Researcher: The target is a Myb-like domain-containing protein from Mesangiospermae: MCTFQQSPKKTSEGSNGRTSMREFSEDEETLIAMMFKLVGKRWHLIAGRIPGRTAEEIEMYWTSKYSS

The starting antibody Fv, with its heavy (HC) and light (LC) chains each numbered sequentially, is: VH: EVQLVQSGAEVKKPGSSVKVSCKASGYTFSVALVSWVRQAPGQGLEWMGEISVENGITYYAQKFQGRVTITADESTSTAYMELSSLRSEDTAVYYCARNHERTNFGAYYWGQGTLVTVSS VL: NFMLTQPHSVSESPGKTVTISCTRSSGSISSNYVQWYQQRPGSAPTTVIYNNTERPSGVPDRFSGSIDSSSNSASLTISGLKTEDEADYYCQSFDASSGEYVFGGGTKLTVL

Predicted starting complex, target first:
């Protein structure tokens, strides 16, 4: 689960405050949405089609985009 | 060891349909990604589409949209590809392929292929 | 959509090293993972490289994959060539916008 708001200083270099994740491109966002329909919350499968993104980054992206 | 065993060769007339089966063994089919890829004689590989067995969601190559239907039956660990409105240029070897349990694409393990010949 | 261009054929002697290129026509080769497949005559393809550089279990380490962003290409390198390496080789990547698989045209490797 993305903790972008709770613990920005954990261990992941891509999860801190402003540099928590580099911006997702339109193509990456489209592919994430398509892959989510295909494999659901199996983040490692989604990330495996998007070079340079980890399962954790994909989960954090999804959670931040679709949670209140 | 993962094995994919496909149904036997078929000879079809133009305008008919063919349904090729692909029976998987070796590990859990219920979470598989399965692709279908064809190869016309002397030609390269051409992706047709894939299915997520878990939820039945499919993506098809635009070229085959409207003619191809990919399905899966978890109870028999079998995927199917049906191609309708057959033409002579659909003569090809049709392969099923699936992901490794830790990979993210449906073309890691390959079946033996099924020759479909379309002739008038 | 983009195309993946491979040489039609390459040849080299046993024991030597060959490199098969796979050039992407538009967009970056680095945007999507590249797989490599080996197909011996009369046989189904088998995966020899996935995710740019990874080898399936059972594939000898003399098979390696690489990405070159400057030439917008992927490469399959086979060192210590053996006669059993004689086959057709295909690269494959993904079109992110459609989710479609894109195959290269294939390369016939002759070991002579």
């Amino acid at each position: 689960m993305c903790t972008f708001q709770q613990s920005p200083k954990k261990t992941s270099e891509g999860s801190n405050g402003r540099t928590s994740m580099r911006e997702f491109s339109e193509d990456e966002e489209t592919l994430i949405a398509m892959m989510f329909k295909l494999v659901g919350k199996r983040w490692h499968l989604i990330a495996g089609r998007i070079p340079g993104r980890t399962a954790e980054e994909i989960e954090m992206y999804w959670t931040s985009k679709y949670s209140s | 060891e993962v094995q994919l065993v496909q149904s036997g060769a078929e000879v079809k007339k133009p305008g008919s349909s063919v349904k090729v089966s692909c029976k998987a063994s070796g590990y859990t089919f219920s979470v598989a990604l399965v692709s279908w890829v064809r190869q016309a004689p002397g030609q390269g590989l051409e992706w047709m589409g894939e299915i997520s067995v878990e939820n039945g969601i499919t993506y098809y190559a635009q070229k085959f949209q409207g003619r191809v239907t990919i399905t899966a039956d978890e109870s028999t660990s079998t995927a199917y590809m049906e191609l309708s409105s057959l033409r002579s240029e659909d003569t090809a070897v049709y392969y099923c392929a699936r992901n490794h349990e830790r990979t993210n694409f449906g073309a890691y393990y390959w079946g033996q292929g099924t020759l479909v010949t379309v002739s008038s | 959509n983009f195309m993946l261009t491979q040489p039609h054929s390459v040849s080299e002697s046993p024991g030597k090293t060959v490199t098969i290129s796979c050039t992407r026509s538009s967009g970056s080769i680095s945007s999507n993972y590249v797989q490599w497949y080996q197909q011996r005559p009369g046989s189904a393809p088998t995966t020899v490289i996935y995710n740019n550089t990874e080898r399936p279990s059972g594939v000898p380490d003399r098979f390696s994959g690489s990405i070159d962003s400057s030439s917008n290409s992927a490469s399959l390198t086979i060192s210590g060539l053996k006669t059993e390496d004689e086959a057709d080789y295909y690269c494959q990547s993904f079109d992110a916008s459609s989710g479609e698989y894109v195959f290269g045209g294939g390369t016939k490797l002759t070991v002579l």

Modeller: Every structure and binding effect here is computed, not measured.

Researcher: In the first round, does HC E54Y + LC A96Y outperform the starting sequence at binding?

Modeller: No, it is predicted to underperform. HC E54, in CDR-H2, forms a salt bridge with target R42, while LC A96, in CDR-L3, grazes target D27, L31 and M34. The variant has no reliable pose, so lost charge pairing and added bulk are only possible causes.

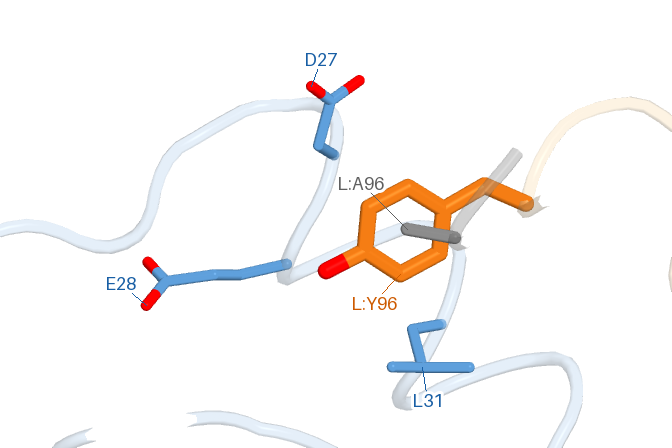
LC A96Y, with the old side chain gray, the new one orange, and target D27, E28 and L31 blue. Dashes in these pictures mark polar contacts in a single prediction; a bond that most other predictions lack is treated as absent in the text.

Researcher: Can you tell me whether HC E50W + LC S31M damages the interface?

Modeller: Binding is predicted to hold, and the parent sequence stays. HC position 50, in CDR-H2, trades a salt bridge with target R49 for packing against target L38, and LC M31, in CDR-L1, reaches target E28. The pose shifts, losing hydrogen bonds to target R42 and L38, but HC F105 settles against target L31, M35 and L38, which may compensate.

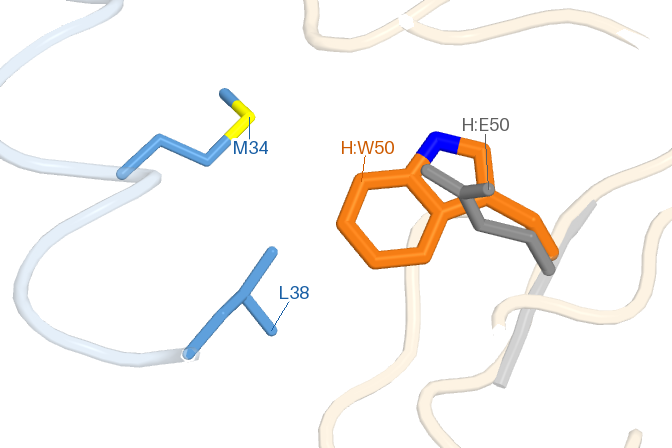
HC E50W near target M34 and L38, with the old binder laid onto the new pose.

Researcher: Is HC E54Y + LC A96L likely to gain or lose affinity?

Modeller: It is expected to lose affinity. The variant cannot be placed with confidence. Both rounds that remove the acid facing target R42 fare worse, suggesting that the salt bridge matters, although both also enlarge LC A96.

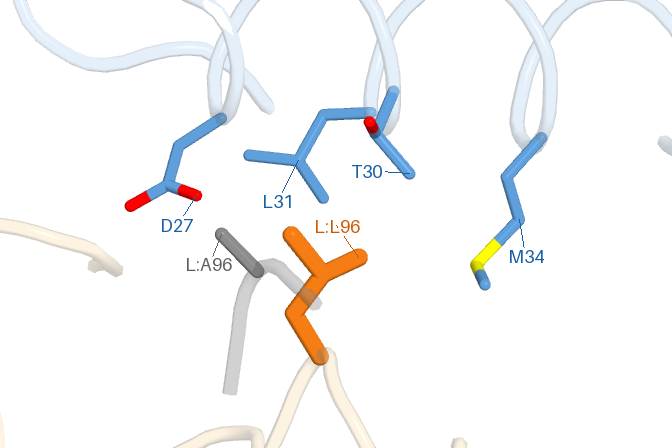
LC A96L with target D27, T30, L31 and M34.

Researcher: Can I order LC Y33M + LC A96L without worrying about losing binding?

Modeller: No, predicted binding drops. In the parent sequence, LC Y33 of CDR-L1 lies against target G48, R49 and P51, where a helix gives way to a loop. Flexible methionine may cover that surface less well, but the new pose is uncertain and the leucine could also contribute.

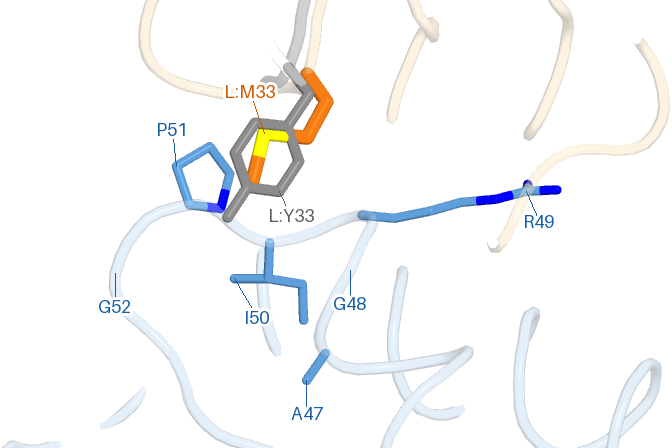
LC Y33M beside target A47 through G52.

Researcher: LC S31E + LC F94N would impair recognition of the target. True?

Modeller: True, and severely, in the prediction. LC F94, in CDR-L3, rests against target R49, while LC S31 only brushes target P51. Losing an aromatic face beside arginine is a plausible cost, though there is no dependable pose to support that.

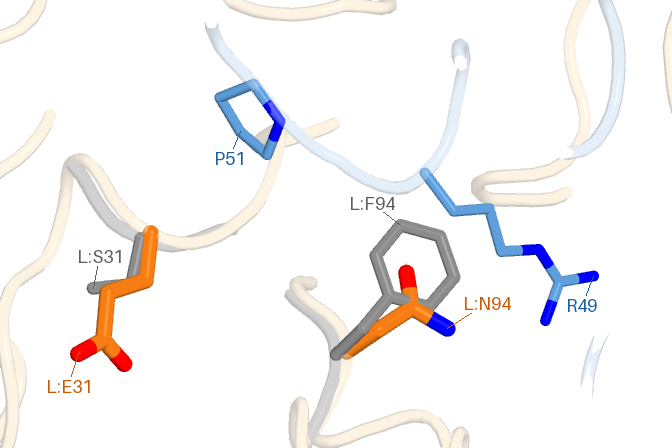
LC F94N + LC S31E laid onto the earlier pose, with target R49 and P51.

Researcher: What does HC N104V + LC Y33F do to complex formation?

Modeller: Complex formation is predicted to be disfavoured. HC N104, in CDR-H3, contacts target L45, G48 and R49 and hydrogen-bonds to the G48 backbone. Valine's side chain cannot make that bond, and phenylalanine lacks tyrosine's hydroxyl. With the variant's placement unresolved, either loss could matter.

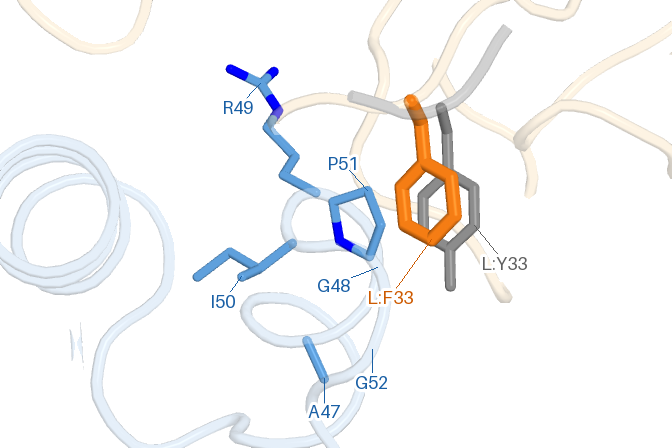
LC Y33F with target A47 through G52.

Researcher: Does HC N104W + LC F94W outperform the parent sequence?

Modeller: No, they are predicted to perform alike, so neither mutation is kept. HC W104 leans on target H44 and L45, giving up the hydrogen bonds to target G48 and R49. LC W94 preserves the aromatic contact with target R49. The larger packing surface may offset the missing bonds.

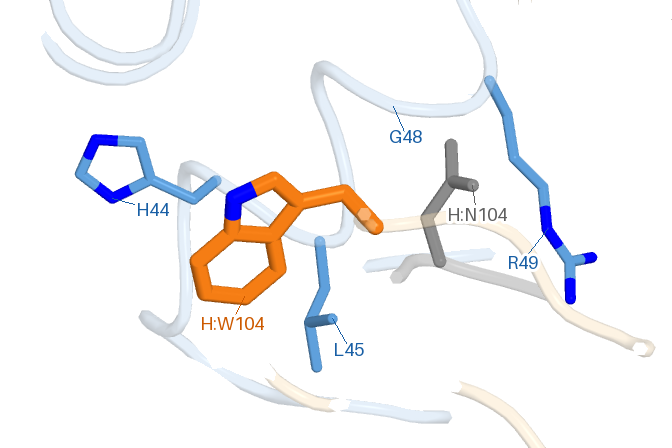
HC N104W with target H44, L45, G48 and R49.

Researcher: Would HC S52M + LC N32L damage the interface?

Modeller: No, modelled binding holds, and the parent sequence stays. In CDR-H2, HC M52 still touches target L38 but loses serine's hydrogen bond to its backbone. LC L32 firms up a faint contact with target L31. Elsewhere, a hydrogen bond to target D27 appears while those to target K37, R42 and G48 disappear, apparently an even trade overall.

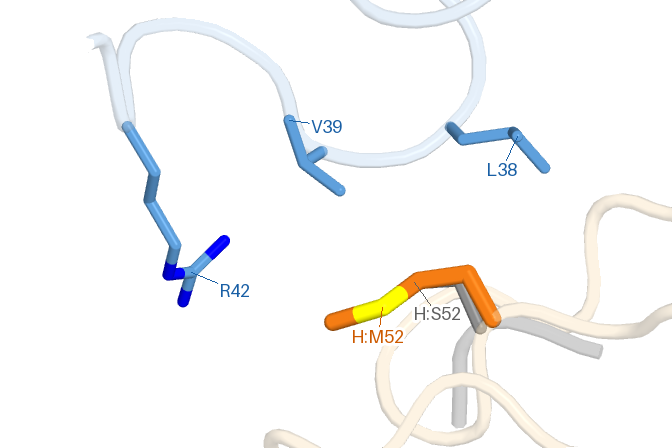
HC S52M with target L38, V39 and R42.

Researcher: Assess whether HC S52Y + HC N55Y gains or loses affinity.

Modeller: It is predicted to lose affinity. These two small CDR-H2 residues hydrogen-bond to the target backbone, HC S52 at L38 and HC N55 at K37 and L38. Two tyrosines probably cannot reproduce that close approach, though no trustworthy pose emerges.

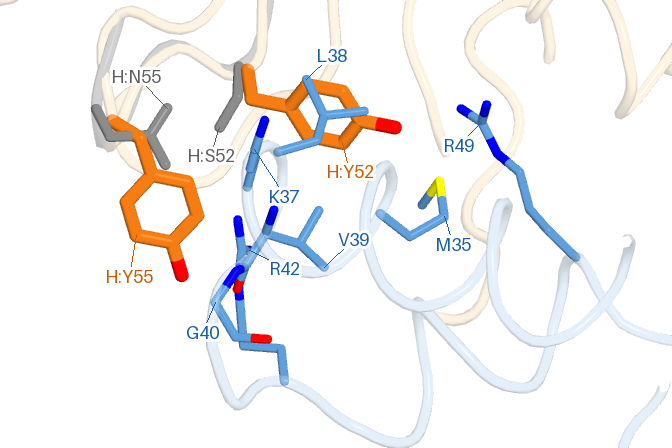
HC S52Y + HC N55Y laid onto the earlier pose, with target residues including K37, L38 and V39.

Researcher: Can I order HC T103D + LC Y101W without risking binding?

Modeller: Yes, predicted binding improves, and this becomes the parent sequence. LC W101, in CDR-L3, replaces a hydrogen bond to target R49 with packing, and a broad indole suits arginine's flat, charged group. HC D103, like the threonine, only skims target L45. HC N104 also switches a hydrogen bond from target G48 to R49, and LC F94 moves from target R49 to L31. Neither mutation can be credited alone.

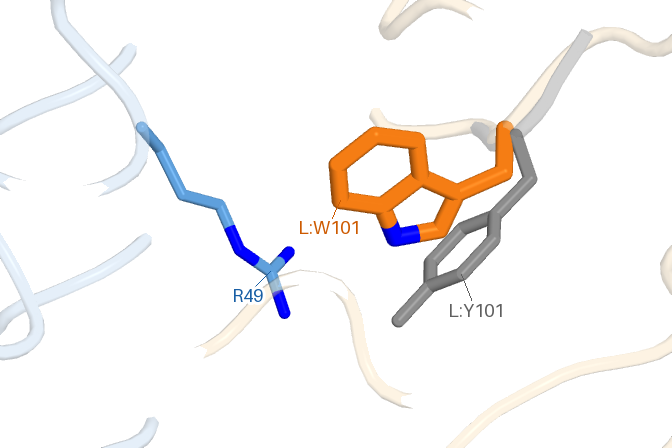
LC Y101W with target R49.

Researcher: HC N55W + LC S30F would impair recognition. Is that true?

Modeller: Yes, the predicted impairment is large. HC W55 abandons the backbone of target K37 and L38, bonding to that of V39 and lying against V39 and G40. LC position 30 remains marginal to target P51. HC N104 also loses its contacts with target R49, so the added bulk may disturb another part of the site.

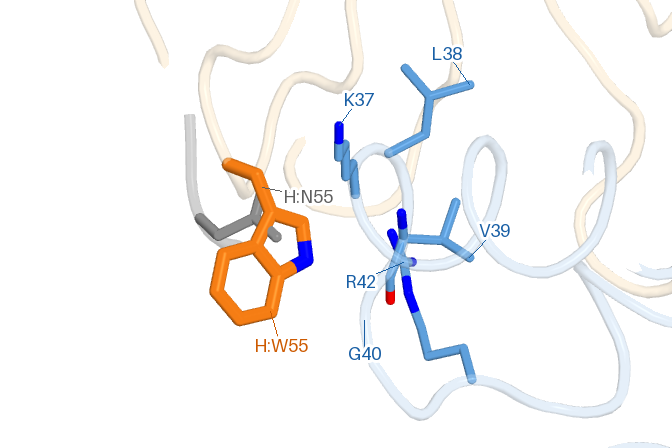
HC N55W with target K37 through G40 and R42.

Researcher: Predict the effect of HC N55T + LC A96V on complex formation.

Modeller: Complex formation is predicted to be favoured, and both mutations carry forward. HC T55 keeps the hydrogen bond to the target L38 backbone, loses the one to K37 and adds packing against V39. LC V96 extends alanine's contact with target L31 to D27 and T30. Compact, branched side chains seem to fit both places, even though HC N104 loses one hydrogen bond to target R49.

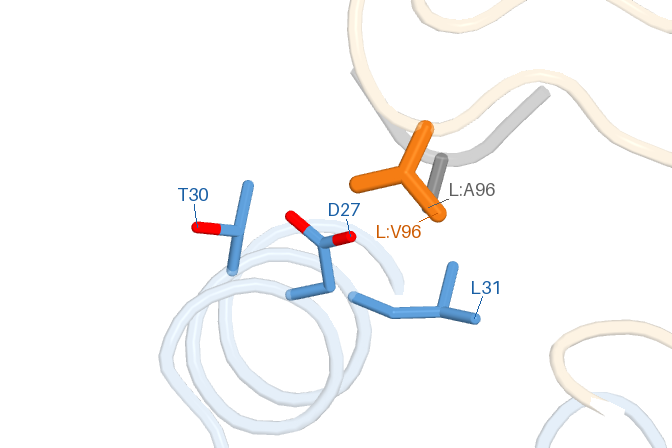
LC A96V with target D27, T30 and L31.

Researcher: Does HC L33D + HC E50D bind better than this parent sequence?

Modeller: No, it is predicted to fall far short, with no credible pose. HC L33, in CDR-H1, meets target L38, a hydrophobic partner poorly suited to aspartate. HC D50 keeps its charge but may be too short to pair with target R49.

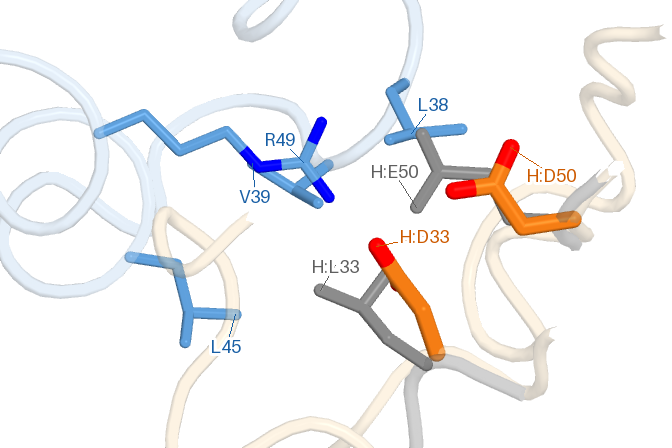
HC L33D + HC E50D laid onto the earlier pose, with target L38, V39, L45 and R49.

Researcher: Does LC Y33F + LC V96A damage the interface?

Modeller: Yes, binding is expected to suffer. LC F33 retains tyrosine's contacts with target G48 through P51, so those reveal no cost of removing the hydroxyl. LC A96 scarcely reaches target D27, T30 and L31, where valine packs. That is the more visible loss, though the mutations are not separated.

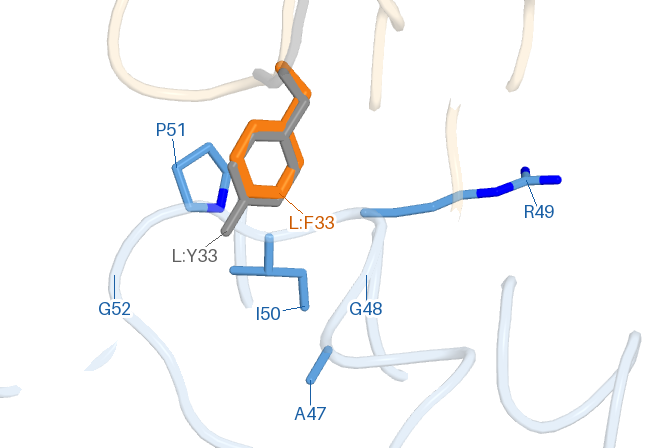
LC Y33F alongside target A47 through G52.

Researcher: Should HC V31I + HC T55V gain or lose affinity?

Modeller: It loses heavily in the prediction. HC I31, in CDR-H1, keeps its backbone hydrogen bond to target R42 but no longer packs there. HC V55 resembles threonine in shape yet lacks the hydroxyl, and both the bond to target L38 and the packing on V39 vanish. HC I57 also leaves target K37. Shape alone may be insufficient at HC position 55.

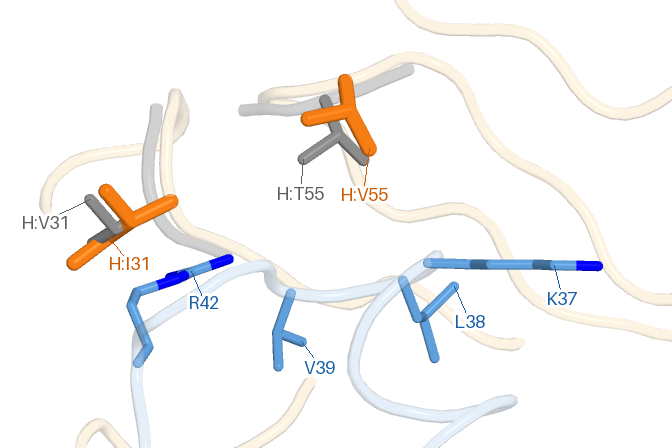
HC V31I + HC T55V with target K37, L38, V39 and R42.

Researcher: Can I order HC N104S + HC F105P and expect to keep binding?

Modeller: Yes, binding is predicted to improve, making this the parent sequence. HC S104 gives up contact with target G48, keeps its hold on R49, and both packs against L45 and hydrogen-bonds to its backbone. HC F105 hardly reaches target R49, and proline makes no lasting contact. Proline might stiffen CDR-H3 around the serine, but that is an inference.

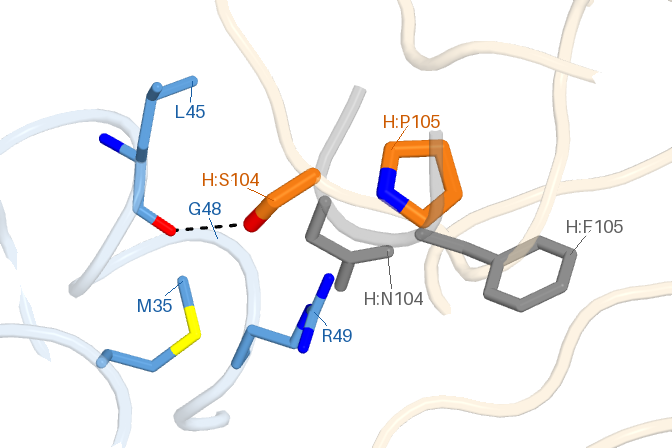
HC N104S + HC F105P with target M35, L45, G48 and R49.

Researcher: HC T55F + LC N32S would impair recognition. True or false?

Modeller: True, predicted recognition falls sharply. HC F55 lies across target L38, V39 and G40 without threonine's hydrogen bond, while LC position 32 remains peripheral. HC P105 now meets target M35, G48 and R49, but HC S104 loses its bonds to target L45 and R49. The new packing apparently cannot replace those polar contacts.

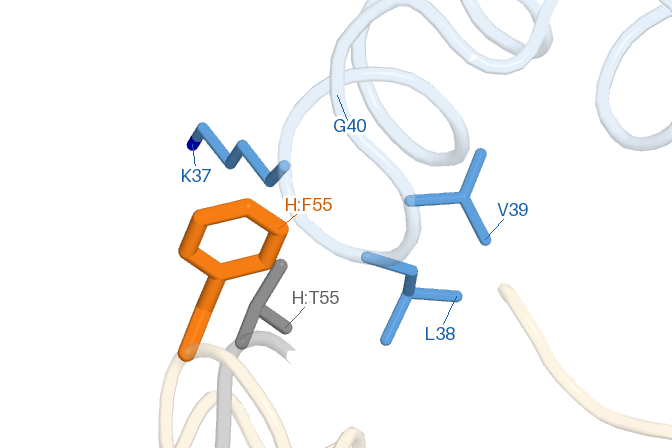
HC T55F with target K37 through G40.

Researcher: How does HC S104H + LC Y33L affect complex formation?

Modeller: It is predicted to be strongly disfavoured. HC H104 has no stable contact where serine engages target L45 and R49. LC L33 still meets target R49, I50 and P51 but misses G48, and HC I57 slips off target K37. Both mutations may loosen the grip on the helix ending at target R49.

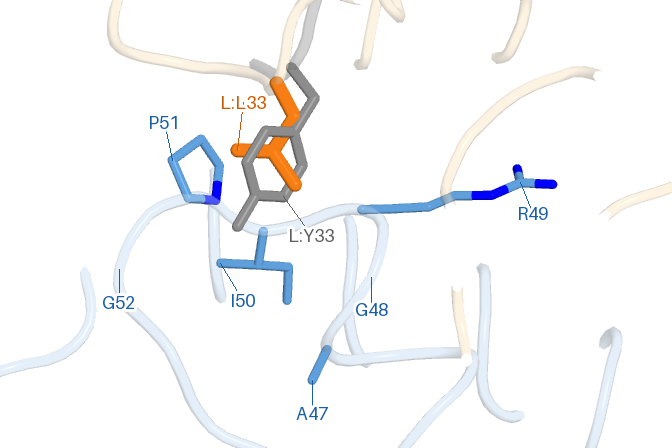
LC Y33L with target A47 through G52.

Researcher: Which design ranks best overall?

Modeller: The one carrying HC N55T + HC T103D + HC N104S + HC F105P + LC A96V + LC Y101W. Its predicted binding is far better than the starting sequence's, and its interface is modelled with confidence. Its sequence is: VH: EVQLVQSGAEVKKPGSSVKVSCKASGYTFSVALVSWVRQAPGQGLEWMGEISVETGITYYAQKFQGRVTITADESTSTAYMELSSLRSEDTAVYYCARNHERDSPGAYYWGQGTLVTVSS VL: NFMLTQPHSVSESPGKTVTISCTRSSGSISSNYVQWYQQRPGSAPTTVIYNNTERPSGVPDRFSGSIDSSSNSASLTISGLKTEDEADYYCQSFDVSSGEWVFGGGTKLTVL

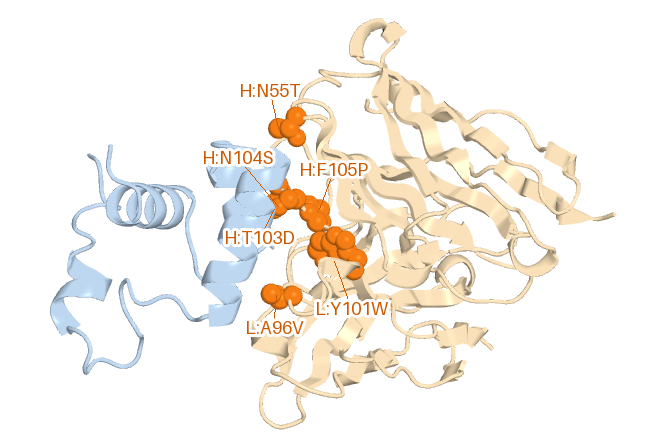
The whole final complex, with the target pale blue, the binder pale orange and side chains that differ from the start as orange spheres.

Researcher: What does this target want from a binder?

Modeller: The predictions favour hydrophobic packing around target L38, from HC L33, I57 and Y59, together with small hydrogen-bond donors at HC positions 52 and 55 that reach its backbone. Further along that helix, aromatic LC F94 covers target L31 and M34, and compact LC V96 meets target D27 and T30.

They also favour glutamates opposite the target's arginines, HC E54 at R42 and HC E50 at R49, although a variant with HC W50 holds level in a shifted pose. Aromatic LC Y33 and W101 flank target R49, while HC S104, followed by proline, bonds to target L45 and R49.

The predictions argue against aromatic or purely nonpolar residues at HC position 55, replacing LC Y33, and going larger than valine at LC position 96. Variants with aspartates at HC positions 33 and 50, tyrosine at HC 54, valine or histidine at HC 104, or asparagine at LC 94 also rank lower. Because every round pairs two mutations, each preference at a single position remains an inference.